# Mutations in a minibinder against a PPOX class F420-dependent oxidoreductase

## The starting design

The starting design was an 88-residue helical minibinder directed at a PPOX class F420-dependent oxidoreductase from Amycolatopsis.

Target sequence: MAKNPTPRTLDEAALSAFIAEHTFGALATLKRDGRPHLSTVVYTWDPEAREIRISTTEERLKVKQLRNNPTASLYVSSADHWKFAVVEGKAELSEVTRTPDDGDRLYITLRAEKLYGTALDIA

Starting binder sequence: MNYKDYETDELKYIKALLAGKLPPSSAIAIKTRIRSQMKANKADPDKAEFLDNLLDVLEIIIHFLKKFEAAGMTSEEMSAELKKIFGQ

This is the structural model for those sequences.
């Protein structure tokens, strides 16, 4: 058990593996006045395409914000917050699909322009 | 923002779902109601934001329900698992 672990920067492979192991993150989008909006999202990660995908519905605030400004970041953290990854980029919105019981659904796709993160391995 | 305006039926339904007092199938109906209320309250941005936050929570709950269903759980097992995860 490490008592004094040293912080380390995670490389691309470690960042991708960490993002793939998780399903929840904090999505940062921008309001019209430039203030950040944070929302909890469920996502999937495609390591080959380096893309985050989020299924949502058209009326959501994050969707309205992304239509105005596609700049977004996704923050993914371990439960103890000692390990995290960030996917930084611009979001694309899919066409809207009407569903009978789930509203007008679309995908937010966030292609990674930058990945970064650090870890402090605490046992 | 007046906190008591947000002790709405929608919040009560989510609490009941998480406590296992409503069946898992009610999650879709609760989501539909919240979406309708959000549209009806566009002129009140604080209330619309509160309802939008409830949709974030409900998407997480539905994510778990889909996983439970894919694992072959019965409705009763899914309610018990939700209560175990969220009811504490």
């Amino acid at each position: 058990m490490a008592k004094n672990p040293t912080p380390r920067t995670l490389d691309e492979a470690a960042l991708s593996a960490f993002i793939a192991e998780h399903t929840f993150g904090a999505l940062a989008t921008l309001k019209r006045d430039g203030r950040p909006h944070l929302s909890t999202v469920v996502y999937t990660w495609d390591p080959e395409a380096r893309e985050i995908r989020i299924s949502t519905t058209e009326e959501r605030l994050k969707v309205k914000q992304l239509r105005n400004n596609p700049t977004a970041s996704l923050y993914v953290s371990s439960a103890d917050h000692w390990k995290f990854a960030v996917v930084e980029g611009k979001a694309e919105l899919s066409e809207v699909t009407r569903t009978p019981d789930d509203g007008d659904r679309l995908y937010i796709t966030l292609r990674a322009e930058k990945l970064y993160g650090t870890a402090l391995d605490i046992a | 923002m007046n906190y008591k305006d947000y002790e709405t039926d929608e919040l009560k339904y989510i609490k009941a779902l998480l406590a296992g007092k409503l069946p898992p199938s009610s999650a879709i109906a609760i989501k539909t109601r919240i979406r309708s209320q959000m549209k009806a309250n566009k002129a009140d941005p604080d209330k619309a934001e509160f309802l939008d936050n409830l949709l974030d929570v409900l998407e997480i709950i539905i994510h778990f329900l889909k996983k439970f269903e894919a694992a072959g759980m019965t409705s009763e097992e899914m309610s018990a698992e939700l209560k175990k995860i969220f009811g504490q």

All structures and outcomes here were computed: a model's assessment of the interface, rather than an experiment, decided each comparison.

The binder met the target with helices 2 and 3. On helix 2, I28 touched target D101, K31 formed a salt bridge with target D102, and R35 paired with target E59, against which binder M38 also packed. On helix 3, E49, D52, L55 and D56 gathered around target R60, L61 and K62, while binder E59 paired with target R105. Further along, binder I60, H63 and F64 covered a patch formed by target T23, F24, T40 and V42.

Each step mutated the parent, meaning the best binder up to that point.

## Step 1: K to E at position 42 and L to N at position 55

Predicted binding was weaker with this pair. Binder position 42, in a loop, had no lasting target contact as either residue. On helix 3, N55 lay against target R60 as L55 had. Asparagine may cover the arginine's aliphatic stem less well, but the two effects were not separated. The starting design remained the parent.

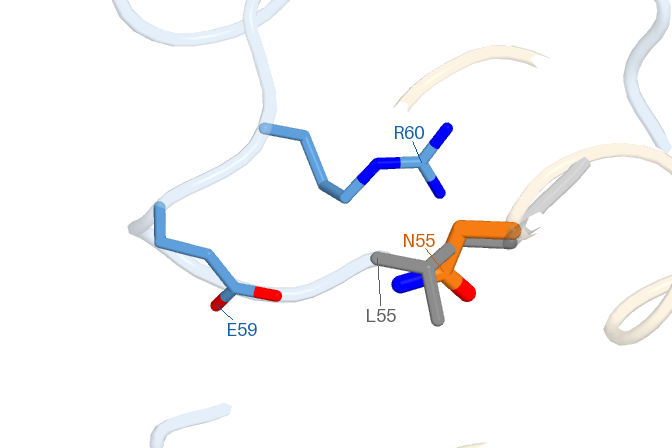
L to N at position 55 beside target E59 and R60, with the old side chain gray, the new one orange and target residues blue. Throughout, dashed lines are the polar contacts of just the one model drawn; the discussion ignores those that don't recur across predictions.

## Step 2: I to V at position 14 and A to V at position 48

These mutations gave a predicted gain and were both carried forward. Position 14, on helix 1, stayed clear of the target. On helix 3, A48 had made no steady contact, whereas the larger V48 reached target L61. Binder R35 also gained packing on target T57, while binder I28 and E49 loosened from target D101 and L61, respectively. The new hydrophobic contact is a plausible cause, although neither mutation was tried alone.

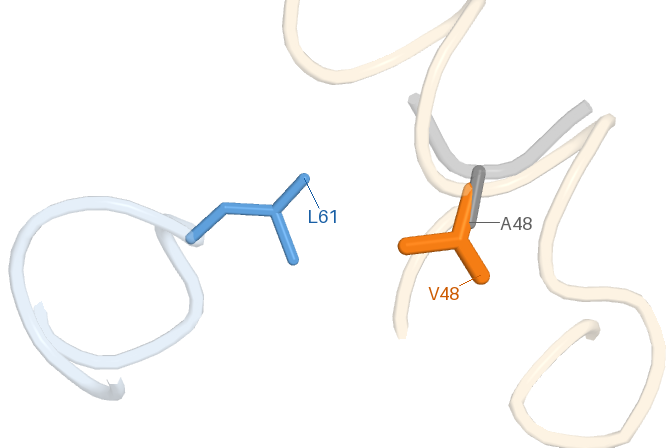
A to V at position 48, with target L61.

## Step 3: I to F at position 28

The calculation disfavored phenylalanine, and isoleucine was kept. I28 had only grazed target D101 and D102, whereas F28 packed against D102, an acidic partner poorly suited to an aromatic ring. Elsewhere, binder E49 regained contact with target L61, but binder R35 lost target T57.

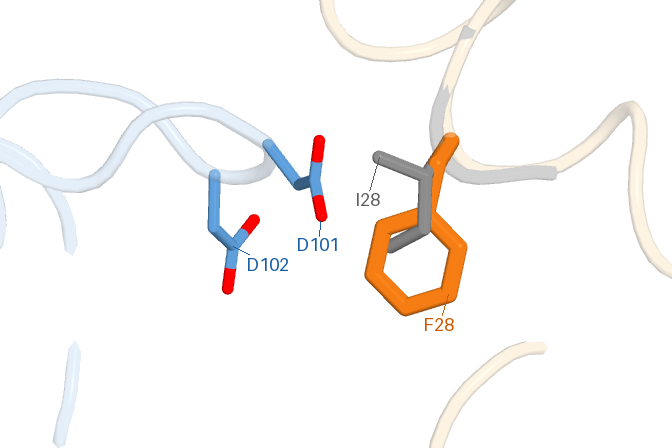
I to F at position 28, with target D101 and D102.

## Step 4: E to H at position 59 and F to W at position 64

This variant was expected to be a much weaker binder and was dropped. In the parent, binder E59 lightly touched target V42, R60 and R105, and F64 rested on target F24. Histidine removed a negative charge near the arginines and tryptophan added bulk, but the variant could not be placed reliably, so its contacts were unknown.

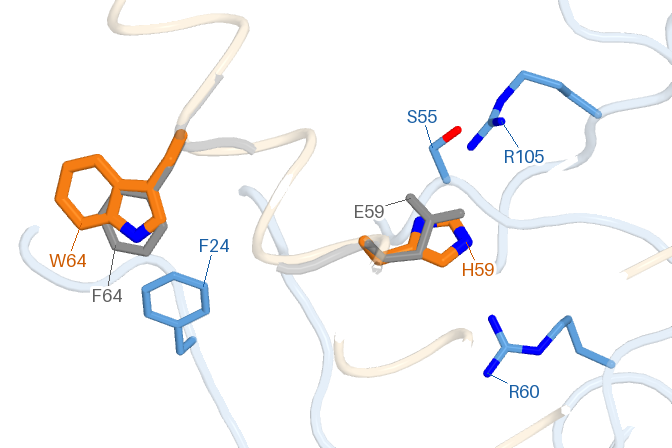
E to H at position 59 and F to W at position 64, laid onto the parent's pose, with target F24, S55, R60 and R105.

## Step 5: K to R at position 31

Predicted binding was stronger with arginine, and this variant became the parent. Like K31, R31 formed a salt bridge with target D102 despite lying near the positive target R105. It also hydrogen-bonded to the D102 backbone. The guanidinium group offers more hydrogen-bond donors than lysine's amine, which probably let it hold both parts of this loop residue.

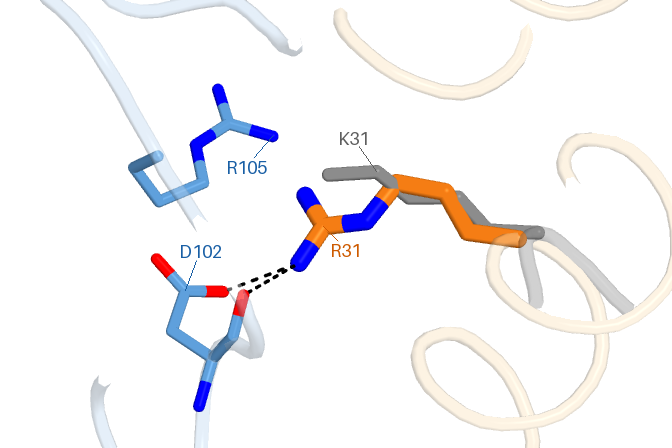
K to R at position 31, with target D102 and R105.

## Step 6: K to L at position 47 and H to F at position 63

The pair left predicted binding about the same and was not adopted. Position 47, on helix 3, made no steady target contact before or after. F63 covered target T23, F24 and V42 just as H63 had, one ring standing in for another.

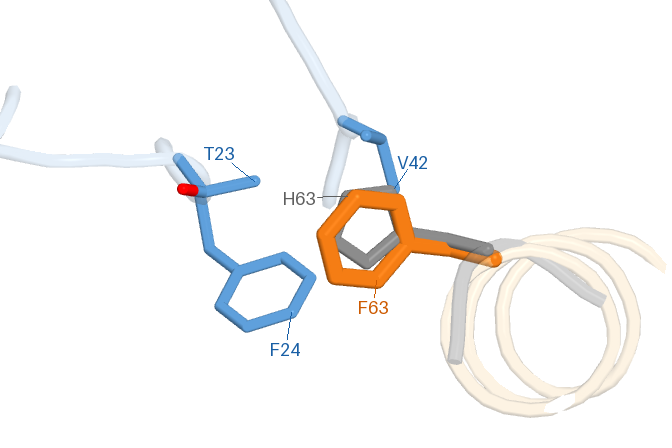
H to F at position 63, with target T23, F24 and V42.

## Step 7: I to K at position 28

Lysine brought a predicted loss and was discarded. K28 replaced isoleucine's faint contacts with a salt bridge to target D102. However, binder R31 lost its hydrogen bond to that residue's backbone, and a salt bridge from binder K66 to the same aspartate disappeared. The added charge seems to have competed for a partner that was already engaged.

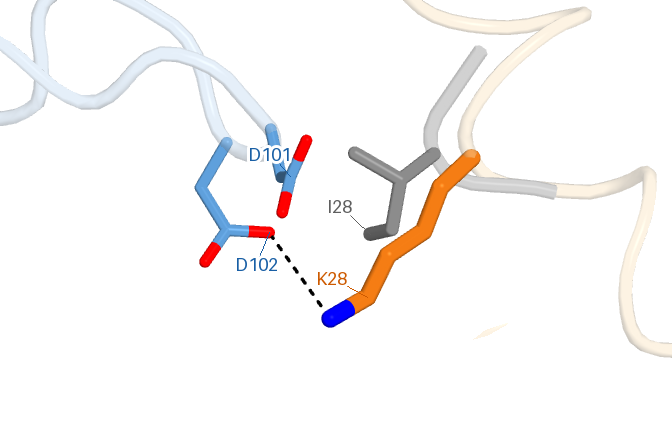
I to K at position 28, with target D101 and D102.

## Step 8: R to F at position 31 and I to M at position 60

The calculation strongly disfavored this combination, and the parent stood. F31 lost arginine's bonds to target D102 and found no steady partner. M60 packed on target T40 and V42, where I60 had touched F24 and T40. The whole binder shifted: its R35 left target T57 and E59 and approached the like-charged target R105. New salt bridges, from binder K39 to target E59 and binder E49 to target K31, evidently did not compensate.

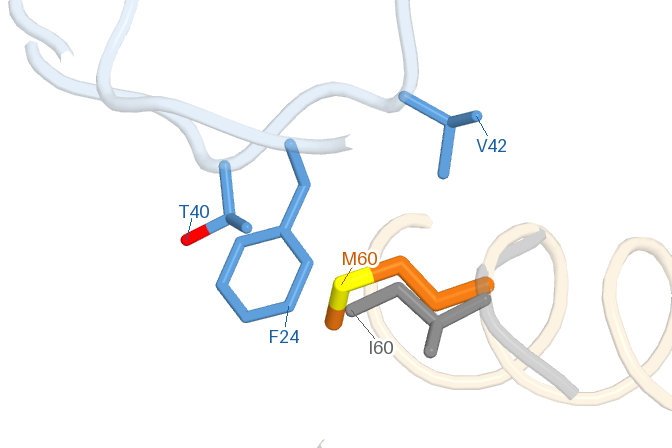
I to M at position 60, with target F24, T40 and V42.

## Step 9: R to K at position 35

Lysine here was expected to make a weaker binder, so arginine stayed. K35 still lay against target T57 and E59, but lacked the salt bridge to E59 and sat near the positive target R105. Binder M38 and K39 also lost their packing on target E59, as did binder V48 on target L61. Positive charge alone was apparently insufficient without arginine's reach and shape.

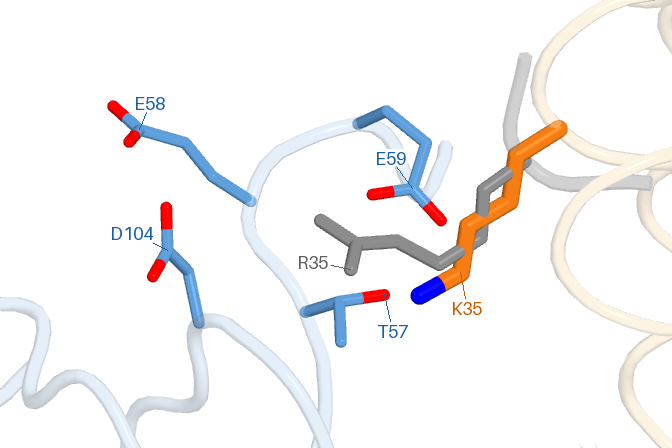
R to K at position 35, with target T57, E58, E59 and D104.

## Step 10: R to D at position 31 and F to W at position 64

The result was a predicted loss, and neither mutation was retained. D31, short and of the same charge as target D102, gave up both the salt bridge and the backbone hydrogen bond. W64 packed on target F24 as phenylalanine had. The contacts pointed toward position 31, although tryptophan was never assessed by itself.

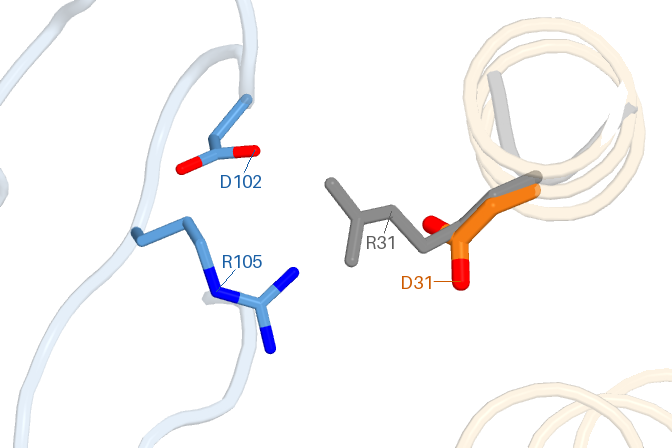
R to D at position 31, with target D102 and R105.

## Step 11: E to D at position 49 and D to S at position 56

Predicted binding was far weaker, and the parent was kept. Position 49 barely reached target L61 with either acid. D56 had formed salt bridges with target R60 and K62, whereas neutral S56 offered only a hydrogen bond to R60. Further away, binder I28 settled on target D101, but target D102 lost its backbone bond to binder R31 and its salt bridge to binder K66.

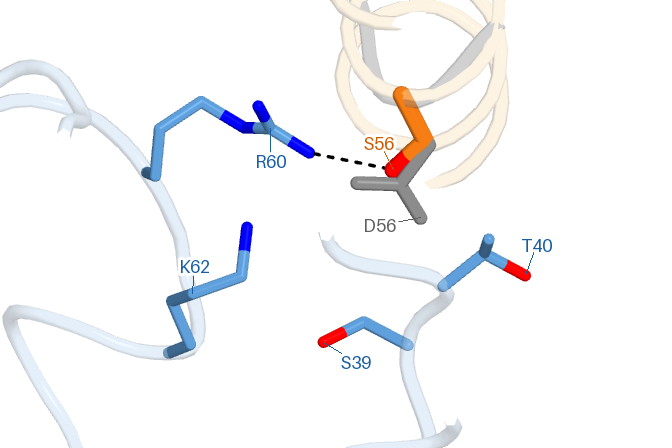
D to S at position 56, with target S39, T40, R60 and K62.

## Step 12: D to L at position 52

Leucine caused a large predicted loss and was rejected. D52 had made a salt bridge and a backbone hydrogen bond with target R60, while packing on target L61 and hydrogen-bonding to its backbone. Leucine is similar in shape but has no side-chain charge or hydrogen-bond acceptor. No dependable placement emerged for the variant, suggesting that this polar network anchored the binder.

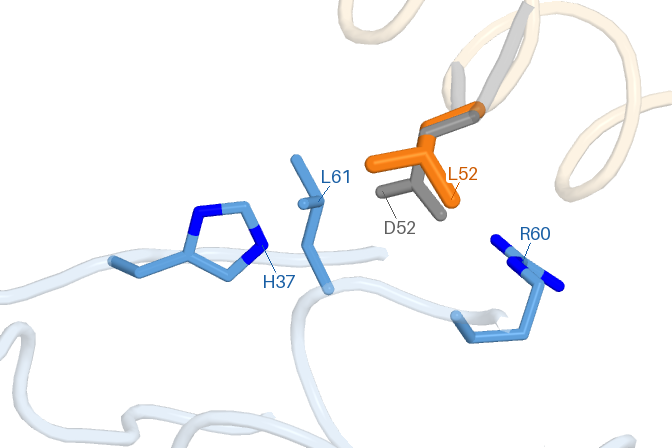
D to L at position 52, laid onto the parent's pose, with target H37, R60 and L61.

## Step 13: I to L at position 28

The calculation had no real preference, and isoleucine remained. L28 brushed target D101 and D102 in the same way. Together with the phenylalanine and lysine results, this suggested that the position suited an aliphatic residue that left D102 to other partners.

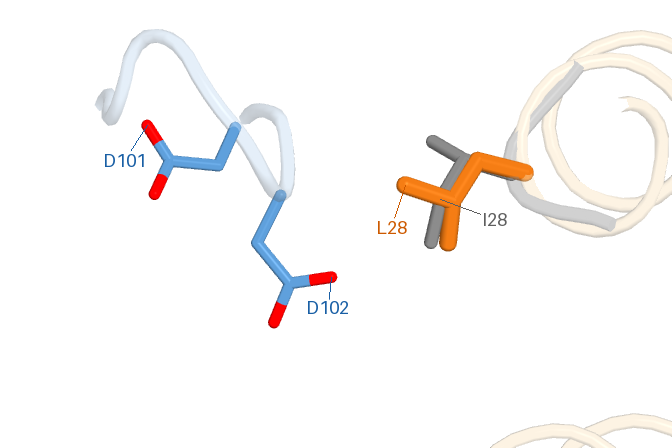
I to L at position 28, with target D101 and D102.

## Step 14: N to Q at position 53

Predicted binding was essentially unchanged, and the mutation was not kept. Although position 53 neighbored D52 on binder helix 3, neither amide engaged the target steadily.

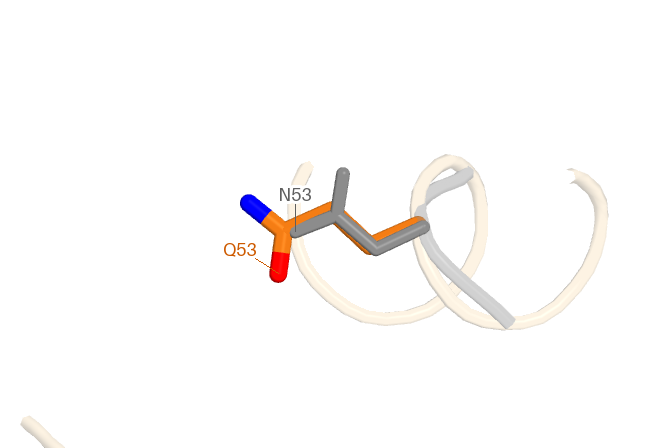
N to Q at position 53, with no target residue close enough to be drawn.

## Step 15: H to F at position 63

On its own, this mutation was neutral in the calculation and was not carried forward. Both rings packed on target T23, F24 and V42, as in step 6. The patch appeared neither to need histidine's polar nitrogens nor to reward greater hydrophobicity.

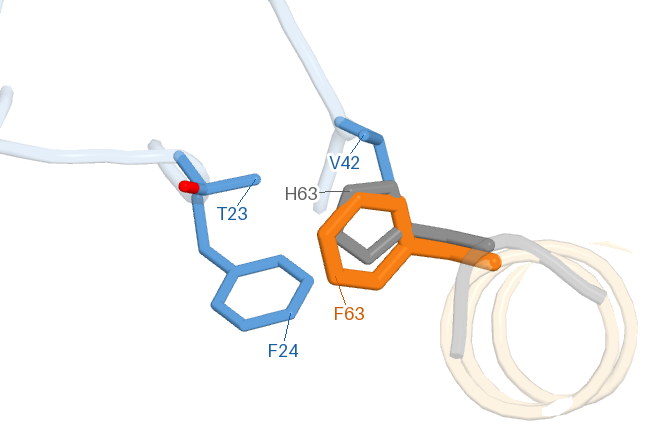
H to F at position 63, with target T23, F24 and V42.

## Step 16: E to D at position 49

The shorter acid gave neither a predicted gain nor a loss, so the parent stayed. Both residues only skimmed target L61. This implicated the removal of binder D56 as the main cause of the large predicted loss in step 11.

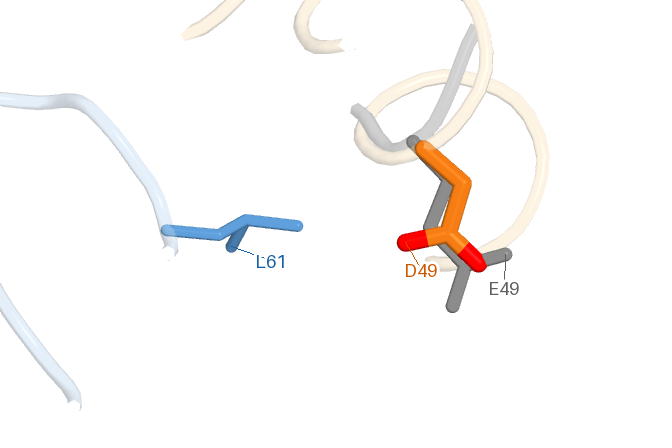
E to D at position 49, with target L61.

## Step 17: K to M at position 39

Methionine was disfavored by the calculation and was not adopted. K39, on helix 2, had packed against target E59, but M39 made no lasting contact. Lysine's charge may have held it near the glutamate even without a salt bridge.

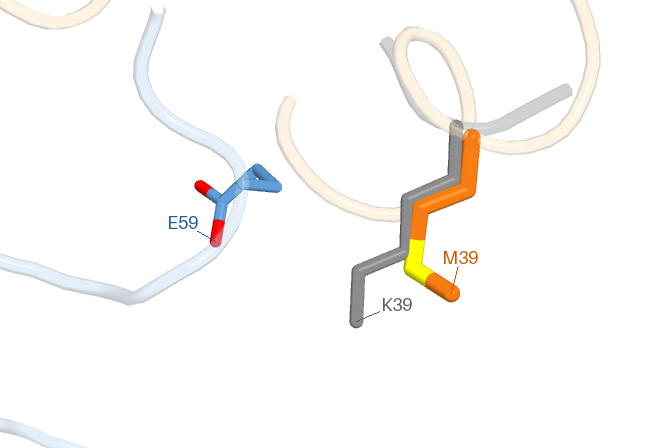
K to M at position 39, with target E59.

## Step 18: R to D at position 35 and D to L at position 56

This variant was expected to be a far weaker binder and was discarded. D35 packed on target T57 and gained a hydrogen bond to it, but lost arginine's contact with target E59. L56 packed on target S39 and T40 instead of pairing with target R60 and K62. Both mutations removed salt bridges, and their shares of the predicted loss were not resolved.

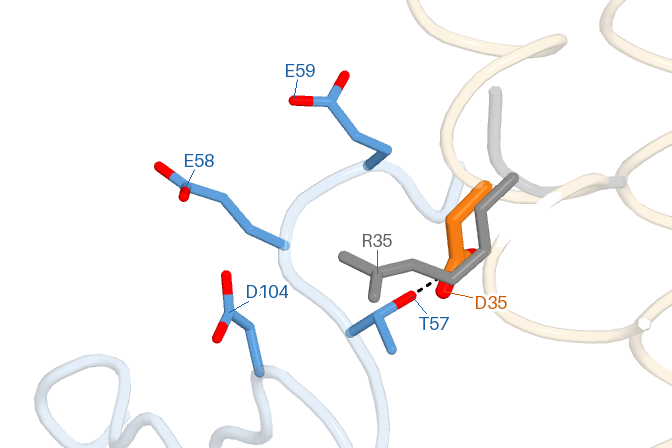
R to D at position 35, with target T57, E58, E59 and D104.

## The final design

The best design was the one from step 5, carrying I to V at position 14, A to V at position 48 and K to R at position 31. Its interface was modelled with confidence, and its predicted binding was much stronger than the starting design's.

Final binder sequence: MNYKDYETDELKYVKALLAGKLPPSSAIAIRTRIRSQMKANKADPDKVEFLDNLLDVLEIIIHFLKKFEAAGMTSEEMSAELKKIFGQ

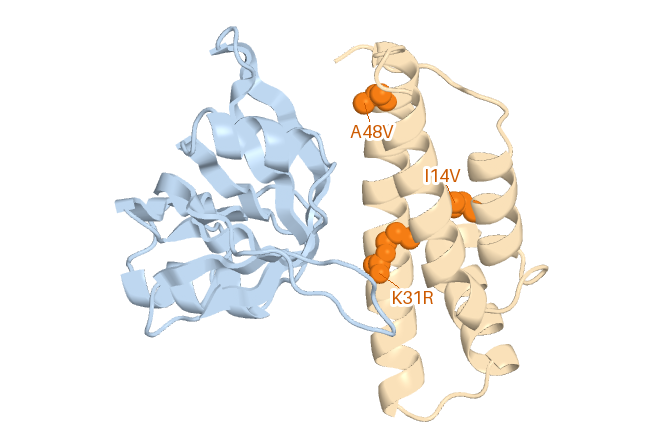
The whole final complex, with the target pale blue, the binder pale orange and side chains that differ from the start as orange spheres.

## What the target wants from a binder

The predictions favored aspartates at binder positions 52 and 56, facing target R60 to K62. On helix 2 they preferred arginine over lysine at position 31, for target D102, and at position 35, for target E59, with lysine at position 39 alongside. Binder E59 and K66 added salt bridges to target R105 and D102, respectively, although neither was tested alone.

Around these charges, the favored design packed M38, V48 and L55 against target E59 to L61, and I60, H63 and F64 against the patch around target F24. Position 63 accepted histidine or phenylalanine, and position 28 isoleucine or leucine.

The calculations argued against phenylalanine or lysine at position 28, and against removing or reversing the charges at positions 31, 35, 39, 52 and 56, though some of that evidence came from paired mutations. Above all, they disfavored new contacts gained at the expense of the established salt bridges and backbone hydrogen bonds.